# A nanobody against a Schistosoma SCP domain-containing protein

The target is an SCP domain-containing protein from Schistosoma.

Target sequence: MSRLDDFREDCFRAHNEKRLLHGVCALRHSLALDKTAQDWAEALLLEDGIKNSPLSSRGEVGESISVRTSTGTHVDMQGHEVVNTWHSDAENYNYENGKGPAGNFTQLVWSSTREVGFGKACGPGKCVVVAHYRPPGNVLGRYLENVFRPKESVKEGVKQPIRNTFALNNGKYFL

Starting nanobody, numbered sequentially along the chain: DVQLVESGGGLVQPGGSLRLSCAASESISDFTFMAWYRQGPGEQRELVAVIGSSGRTKYADSVKGRFTISRDNAKNMVYLLMSNLRPEDTAVYYCNRYGRKPWGQGTQVTVSS

Computed backbone of the complex, before any changes:
């Protein structure tokens, strides 16, 4: 099993741990979505800026992106640390009206999403992680039926990670 | 650490072509990026081309349209096809895991009329 496969398994397990916390069915891991997510992670690493993939823009996949930058020569991210950061956006989500700047969280736990895949591309001073989801979540008007509060009996074990390692890129992770 | 051995350099006339090869001592399929760099006489080492595991590439402006990077993960090989060579392409060429140490010995390319 490659180091990228280890990263993908870490992301996948972390996804399904969070989904269990919120009472929604586990995702399946998709090799096809791994390929599309990897392609976009590589594109973002080699080019300037952060933007959604053409697949996501056409509504073919849901998409979450994390970018870490540094002045050093080596930058990396672990799968569980990325997923914990996406989940921590739950603090910005209003379960009563389905609103808030929390799209990485809402996609993570989106009840009707069935499959996920992951890509990671790291190079000098930059590391990019992309997740692709199918069917896409974050469908306008469908949040209340797809995003649920965490189960109380599991809630006490959830700790939010320290966000300083992930939140260095100004505001472009979600939309 | 992976060992990367460059070959295929030589003396060539302006306008000529060369194909550089890079043999890796272990599987490169897990290396997201592989790259070629070069260092000319009295110059700093510079990135020439990079290729990702998905096949995406990026080239230095000075070589766009003339050089092509490729990789063969099954053979653990990386290649640089150089066409329409110019005297300023004269350098030692290095295959590398996108800036990671250590660096190999390189292969000399000399373009001279």

Nothing here is measured in a lab: every structure and every outcome is a computed prediction.

## Around the target's Leu46, Glu42 and Pro124

The first trial is Lys58→Val, and our model suggests that it severely hinders recognition of the target. In the binder's CDR2, Lys58 hydrogen-bonds to the backbone of target Leu46. With valine, the binder cannot be placed reliably. A short, branched hydrocarbon may be a poor substitute for a long polar side chain here. The starting design remains the running best.

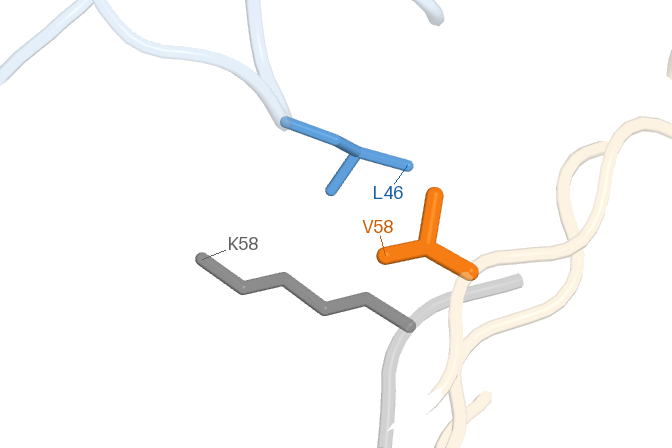
Lys58→Val beside target Leu46, with the old side chain in gray, the new one in orange and the target in blue. These views use one predicted model apiece and draw its polar contacts as dashes; a bond that most other predictions lack is treated as absent in the text.

Taken on its own, Thr32→Lys is predicted to disfavor binding strongly. Thr32, in CDR1, rests against target Glu42. Lysine might seem a natural partner for that acid, but no convincing complex emerges, so there are no new contacts to explain the loss. The swap is dropped.

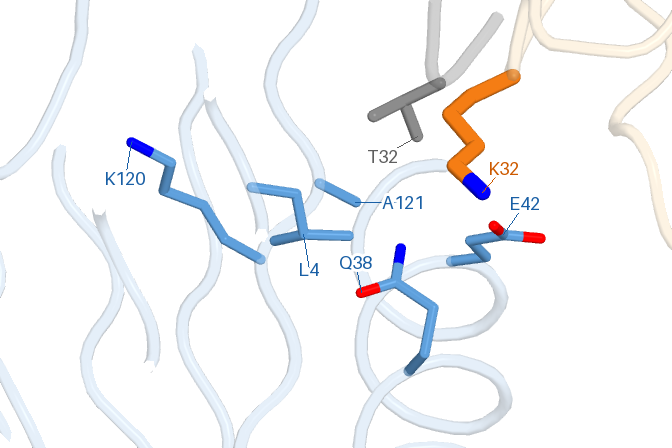
Thr32→Lys with target Leu4, Gln38, Glu42, Lys120 and Ala121.

Once Tyr98→His is introduced, the predicted interaction weakens sharply. Tyr98, in CDR3, lies against Gly123 and Pro124 on a target strand, whereas the histidine variant has no dependable placement. Glycine and proline offer good surfaces for an aromatic ring, and the smaller, more polar imidazole probably covers them less well. Tyrosine stays.

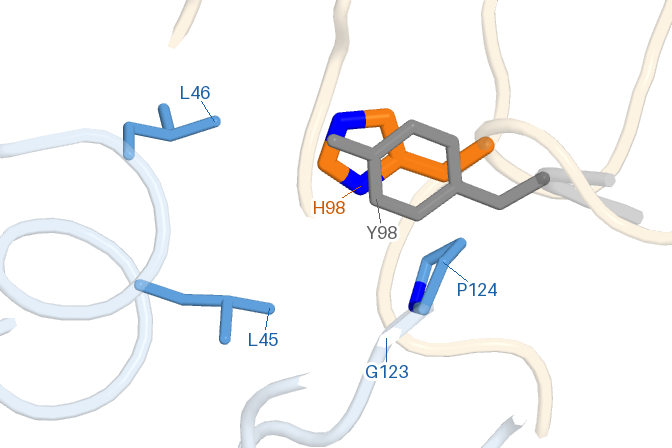
Tyr98→His with target Leu45, Leu46, Gly123 and Pro124.

## CDR1 and CDR2 along the target helix

Our model suggests that Arg56→His enhances recognition of the target. In CDR2, Arg56 forms a salt bridge with target Asp39, hydrogen-bonds to its backbone and touches Ala43. Histidine trades the salt bridge for a hydrogen bond, keeps the other two contacts and adds packing against target Glu42. The binder's Tyr98 also gains contact with target Leu46. A compact polar ring may fit this helix well enough to outweigh the lost charge pair. This design becomes the running best.

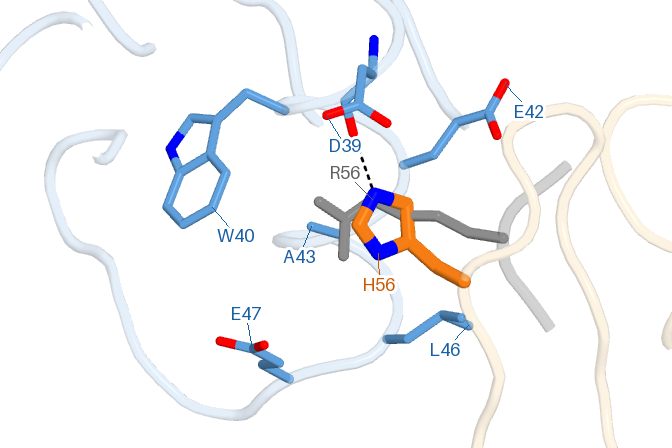
Arg56→His with target Asp39, Trp40, Glu42, Ala43, Leu46 and Glu47.

Taken as a pair, Phe33→Val/His56→Tyr is predicted to disfavor binding heavily. Phe33, in CDR1, covers target Glu42, Leu45, Leu46 and Ala121, while His56 bonds to target Asp39. The double variant yields no trustworthy complex. Valine may be too short for the leucine patch, or tyrosine too large to reproduce the histidine's bonds, but this trial cannot separate the two. Neither is kept.

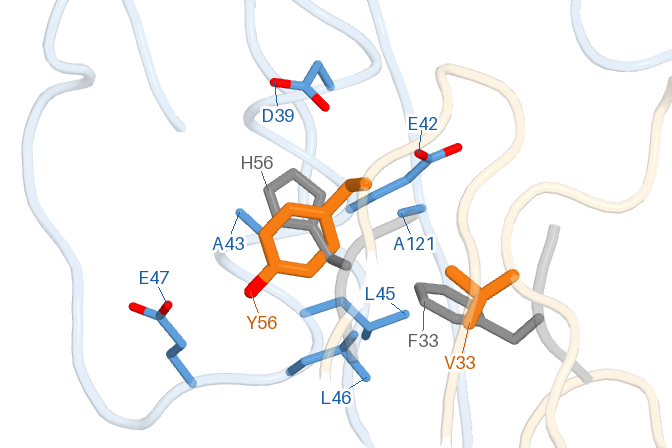
Phe33→Val/His56→Tyr with target residues including Asp39, Glu42, Leu45 and Leu46.

Once Gly52→Ala/Thr57→Arg is introduced in CDR2, the modelled interaction persists essentially unaltered. Alanine turns a glancing contact with target Glu42 into real packing, while arginine, like threonine, only grazes target Leu46. Meanwhile the binder's Ser53 loses its backbone hydrogen bond to Glu42, and His56 loses both its bond to the target's Asp39 backbone and its packing on Glu42. Gain and losses plausibly cancel, and the running best is unchanged.

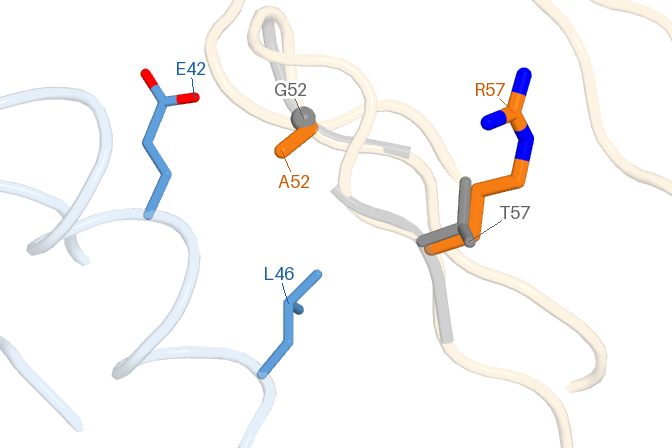
Gly52→Ala/Thr57→Arg with target Glu42 and Leu46.

By itself, Thr32→Tyr appears in the prediction to disfavor binding greatly. The ring gives up threonine's contact with target Glu42 and lies against Leu4, Lys120, Ala121 and Cys122 instead. Elsewhere, binder Asp30 meets target Ser2, and Lys58 recovers the bond to the target's Leu46 backbone seen in the starting design. These gains do not explain the result, a reminder that more contacts need not mean a better interface. Threonine stays.

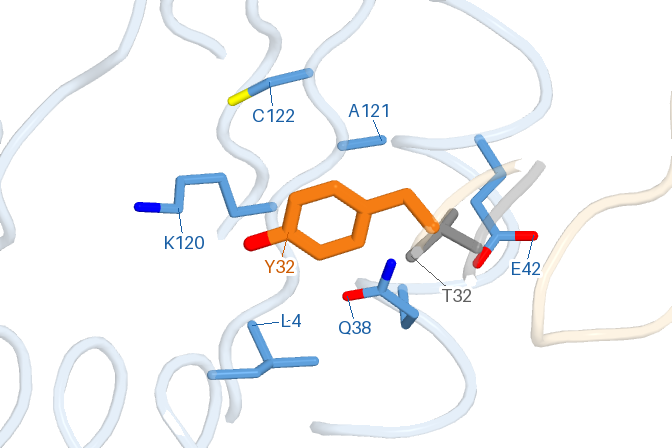
Thr32→Tyr with target Leu4, Gln38, Glu42, Lys120, Ala121 and Cys122.

Our model suggests that Phe33→Met/Lys101→Asp improves recognition of the target. Methionine retains the packing on target Glu42, Leu45 and Leu46 but releases Ala121, which the binder's Thr32 picks up. Binder Asp30 also gains contact with target Ser2. Position 101, in CDR3, makes no lasting contact before or after. A flexible hydrophobic chain may mold better to the helix, though the charge reversal could act indirectly, so the credit belongs to the pair. Both swaps enter the running best.

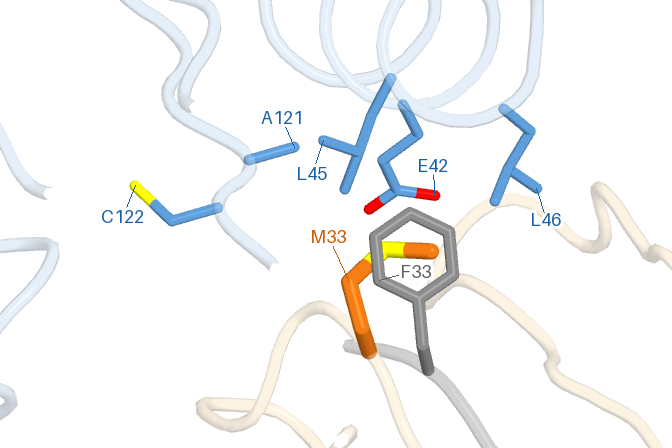
Phe33→Met with target Glu42, Leu45, Leu46, Ala121 and Cys122.

Once Ser54→Phe is introduced, the computed interaction strengthens. In CDR2, Ser54 touches target Asp39 and hydrogen-bonds through its own backbone to Glu42. Phenylalanine preserves that bond and spreads across target Lys35, Gln38, Asp39 and Glu42, although binder Thr32 loses touch with target Ala121. These helix residues have polar tips, but their carbon stems probably make a useful bed for a ring. The swap is carried forward.

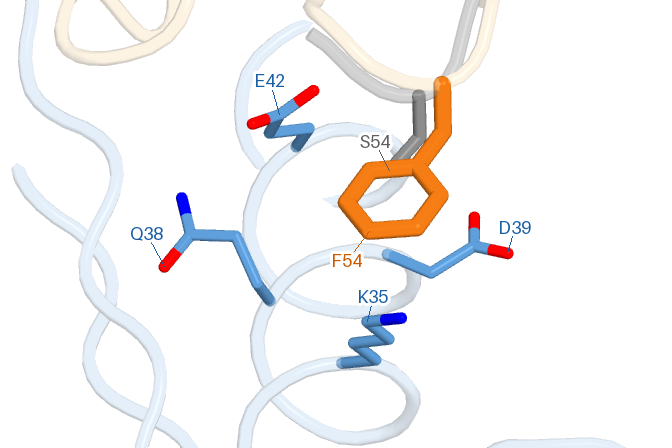
Ser54→Phe with target Lys35, Gln38, Asp39 and Glu42.

## CDR2 and CDR3 across helix and strand

Taken together, Lys58→Phe/Tyr98→Phe is predicted to disfavor binding. Phe58 settles against target Leu46, which lysine only brushes in the running best. Phe98 keeps tyrosine's contacts with target Leu45, Gly123 and Pro124 but loses Leu46. The tyrosine hydroxyl may matter, or position 58 may dislike hydrophobic residues, as the valine trial also hints. Both swaps are set aside.

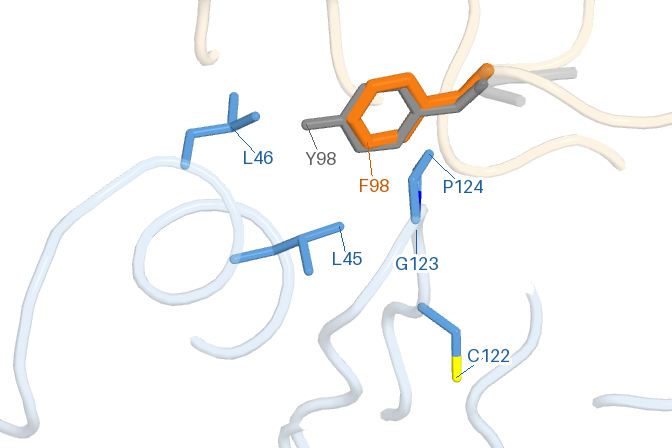
Tyr98→Phe with target Leu45, Leu46, Cys122, Gly123 and Pro124.

Our model suggests that Ser53→Asn has little effect on recognition of the target. This CDR2 serine hydrogen-bonds to target Glu42 through both backbone and side chain, and asparagine keeps only the backbone bond. The hydroxyl therefore seems dispensable in this setting. With nothing gained, the running best keeps serine.

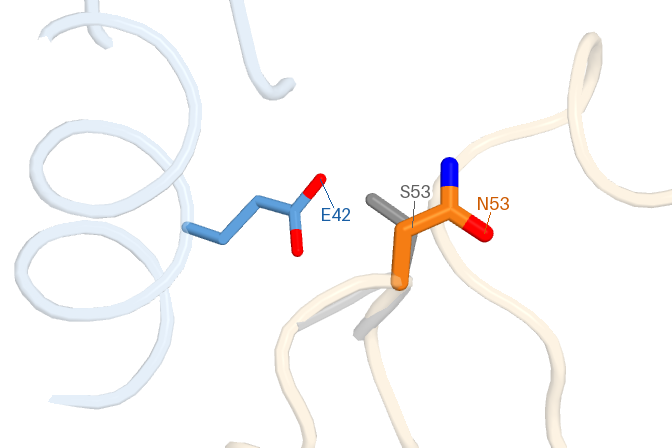
Ser53→Asn with target Glu42.

On its own, Gly99→Leu is expected to disfavor binding. In CDR3, glycine scarcely reaches target Pro124. Leucine presses against it, but the neighboring binder residue Tyr98 loses contact with target Leu46. The added bulk, or the loss of glycine's backbone freedom, may shift the loop and cost a more valuable contact than it supplies. Glycine stays.

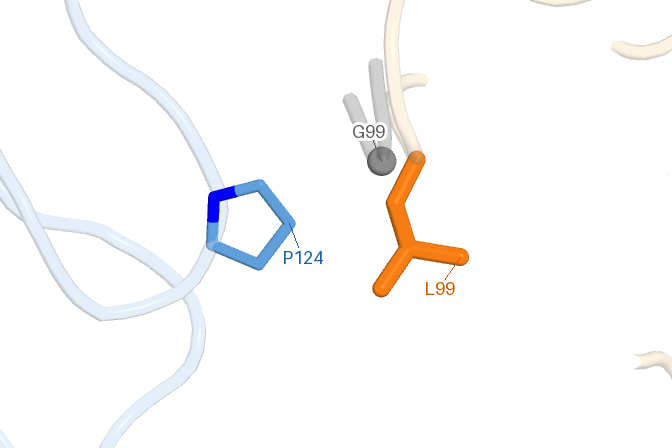
Gly99→Leu with target Pro124.

With Arg100→Pro in place, the predicted interaction remains much the same. This CDR3 arginine only skims His74 in a target loop, and proline makes no consistent contact. The position seems peripheral enough to tolerate even a drastic change of chemistry. The swap is not carried forward.

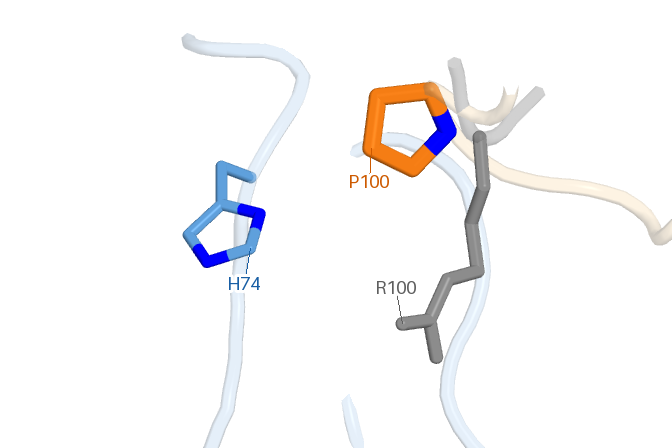
Arg100→Pro with target His74.

## CDR1 and CDR3 around Glu42 and the leucine patch

Our model suggests that Thr32→Lys, now made on the current running best, leaves recognition of the target about the same. Threonine's packing on target Glu42 gives way to faint contacts with Leu4, Gln38 and Glu42. The same swap is very damaging in the starting design, so the swaps adopted since may anchor the binder well enough to absorb it. Threonine is retained.

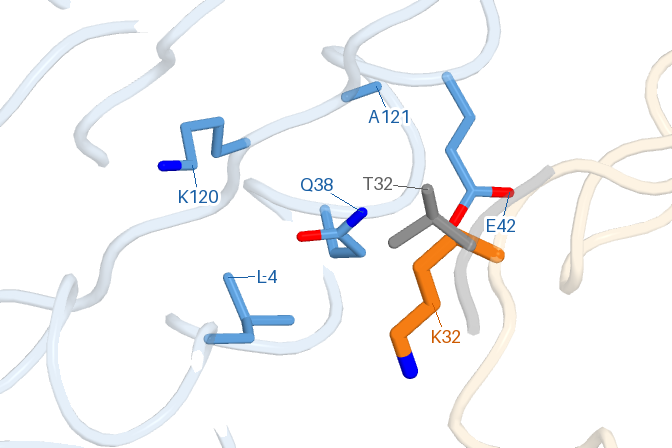
Thr32→Lys with target Leu4, Gln38, Glu42, Lys120 and Ala121.

Once Met33→Leu/Tyr98→Ile is introduced, the modelled interaction weakens drastically. Both original residues cover target Leu45 and Leu46, with Met33 extending to Glu42 and Tyr98 to Gly123 and Pro124. After the swaps, no credible bound arrangement is found. Both replacements are hydrophobic, which suggests that shape and reach also matter, though neither can be blamed alone. The pair is discarded.

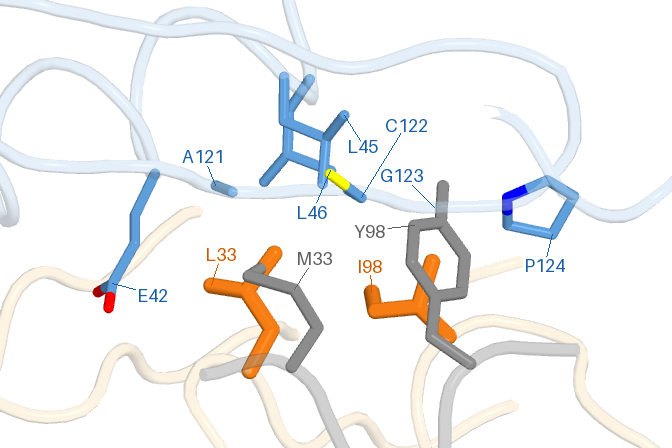
Met33→Leu/Tyr98→Ile with target residues including Glu42, Leu45, Leu46, Gly123 and Pro124.

## The whole interface

The best design overall carries Phe33→Met/Ser54→Phe/Arg56→His/Lys101→Asp. It is predicted to be far better than the start, and its interface is modelled with confidence.

Final sequence: DVQLVESGGGLVQPGGSLRLSCAASESISDFTMMAWYRQGPGEQRELVAVIGSFGHTKYADSVKGRFTISRDNAKNMVYLLMSNLRPEDTAVYYCNRYGRDPWGQGTQVTVSS

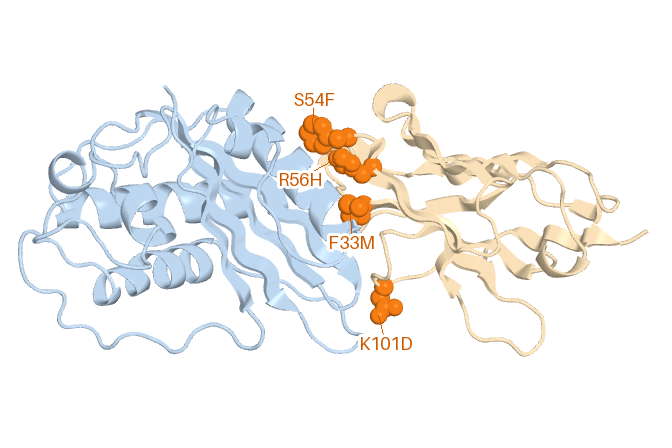
The final complex, with the target in pale blue, the binder in pale orange and the side chains that differ from the start as orange spheres.

The predictions favor a binder that covers the target helix from Lys35 to Leu46 and reaches the strand at Gly123 and Pro124. Target Glu42 is the hub, contacted by binder positions 32, 33, 53, 54 and 56. Along this polar stretch, the favored features are an aromatic ring at 54, a compact hydrogen-bonding histidine at 56 facing target Asp39, and backbone bonds from 53 and 54 to Glu42.

Over the target's leucine patch, the predictions favor a long hydrophobic side chain at 33, with methionine adopted alongside Asp101, and tyrosine at 98 to bridge helix and strand. Binder Val50 adds packing on target Leu46, and Asp30 on target Ser2, though neither is varied here.

They argue against histidine at 98, valine at 58, leucine in place of Gly99 and a large ring at 32, where threonine is the safest choice and lysine is tolerated only in some settings. Branched residues at 33 and the other replacements for Tyr98 are suspect too, although they are tested only in pairs. Above all, a new contact deserves caution when it comes at the expense of existing ones with target Glu42 or Leu46.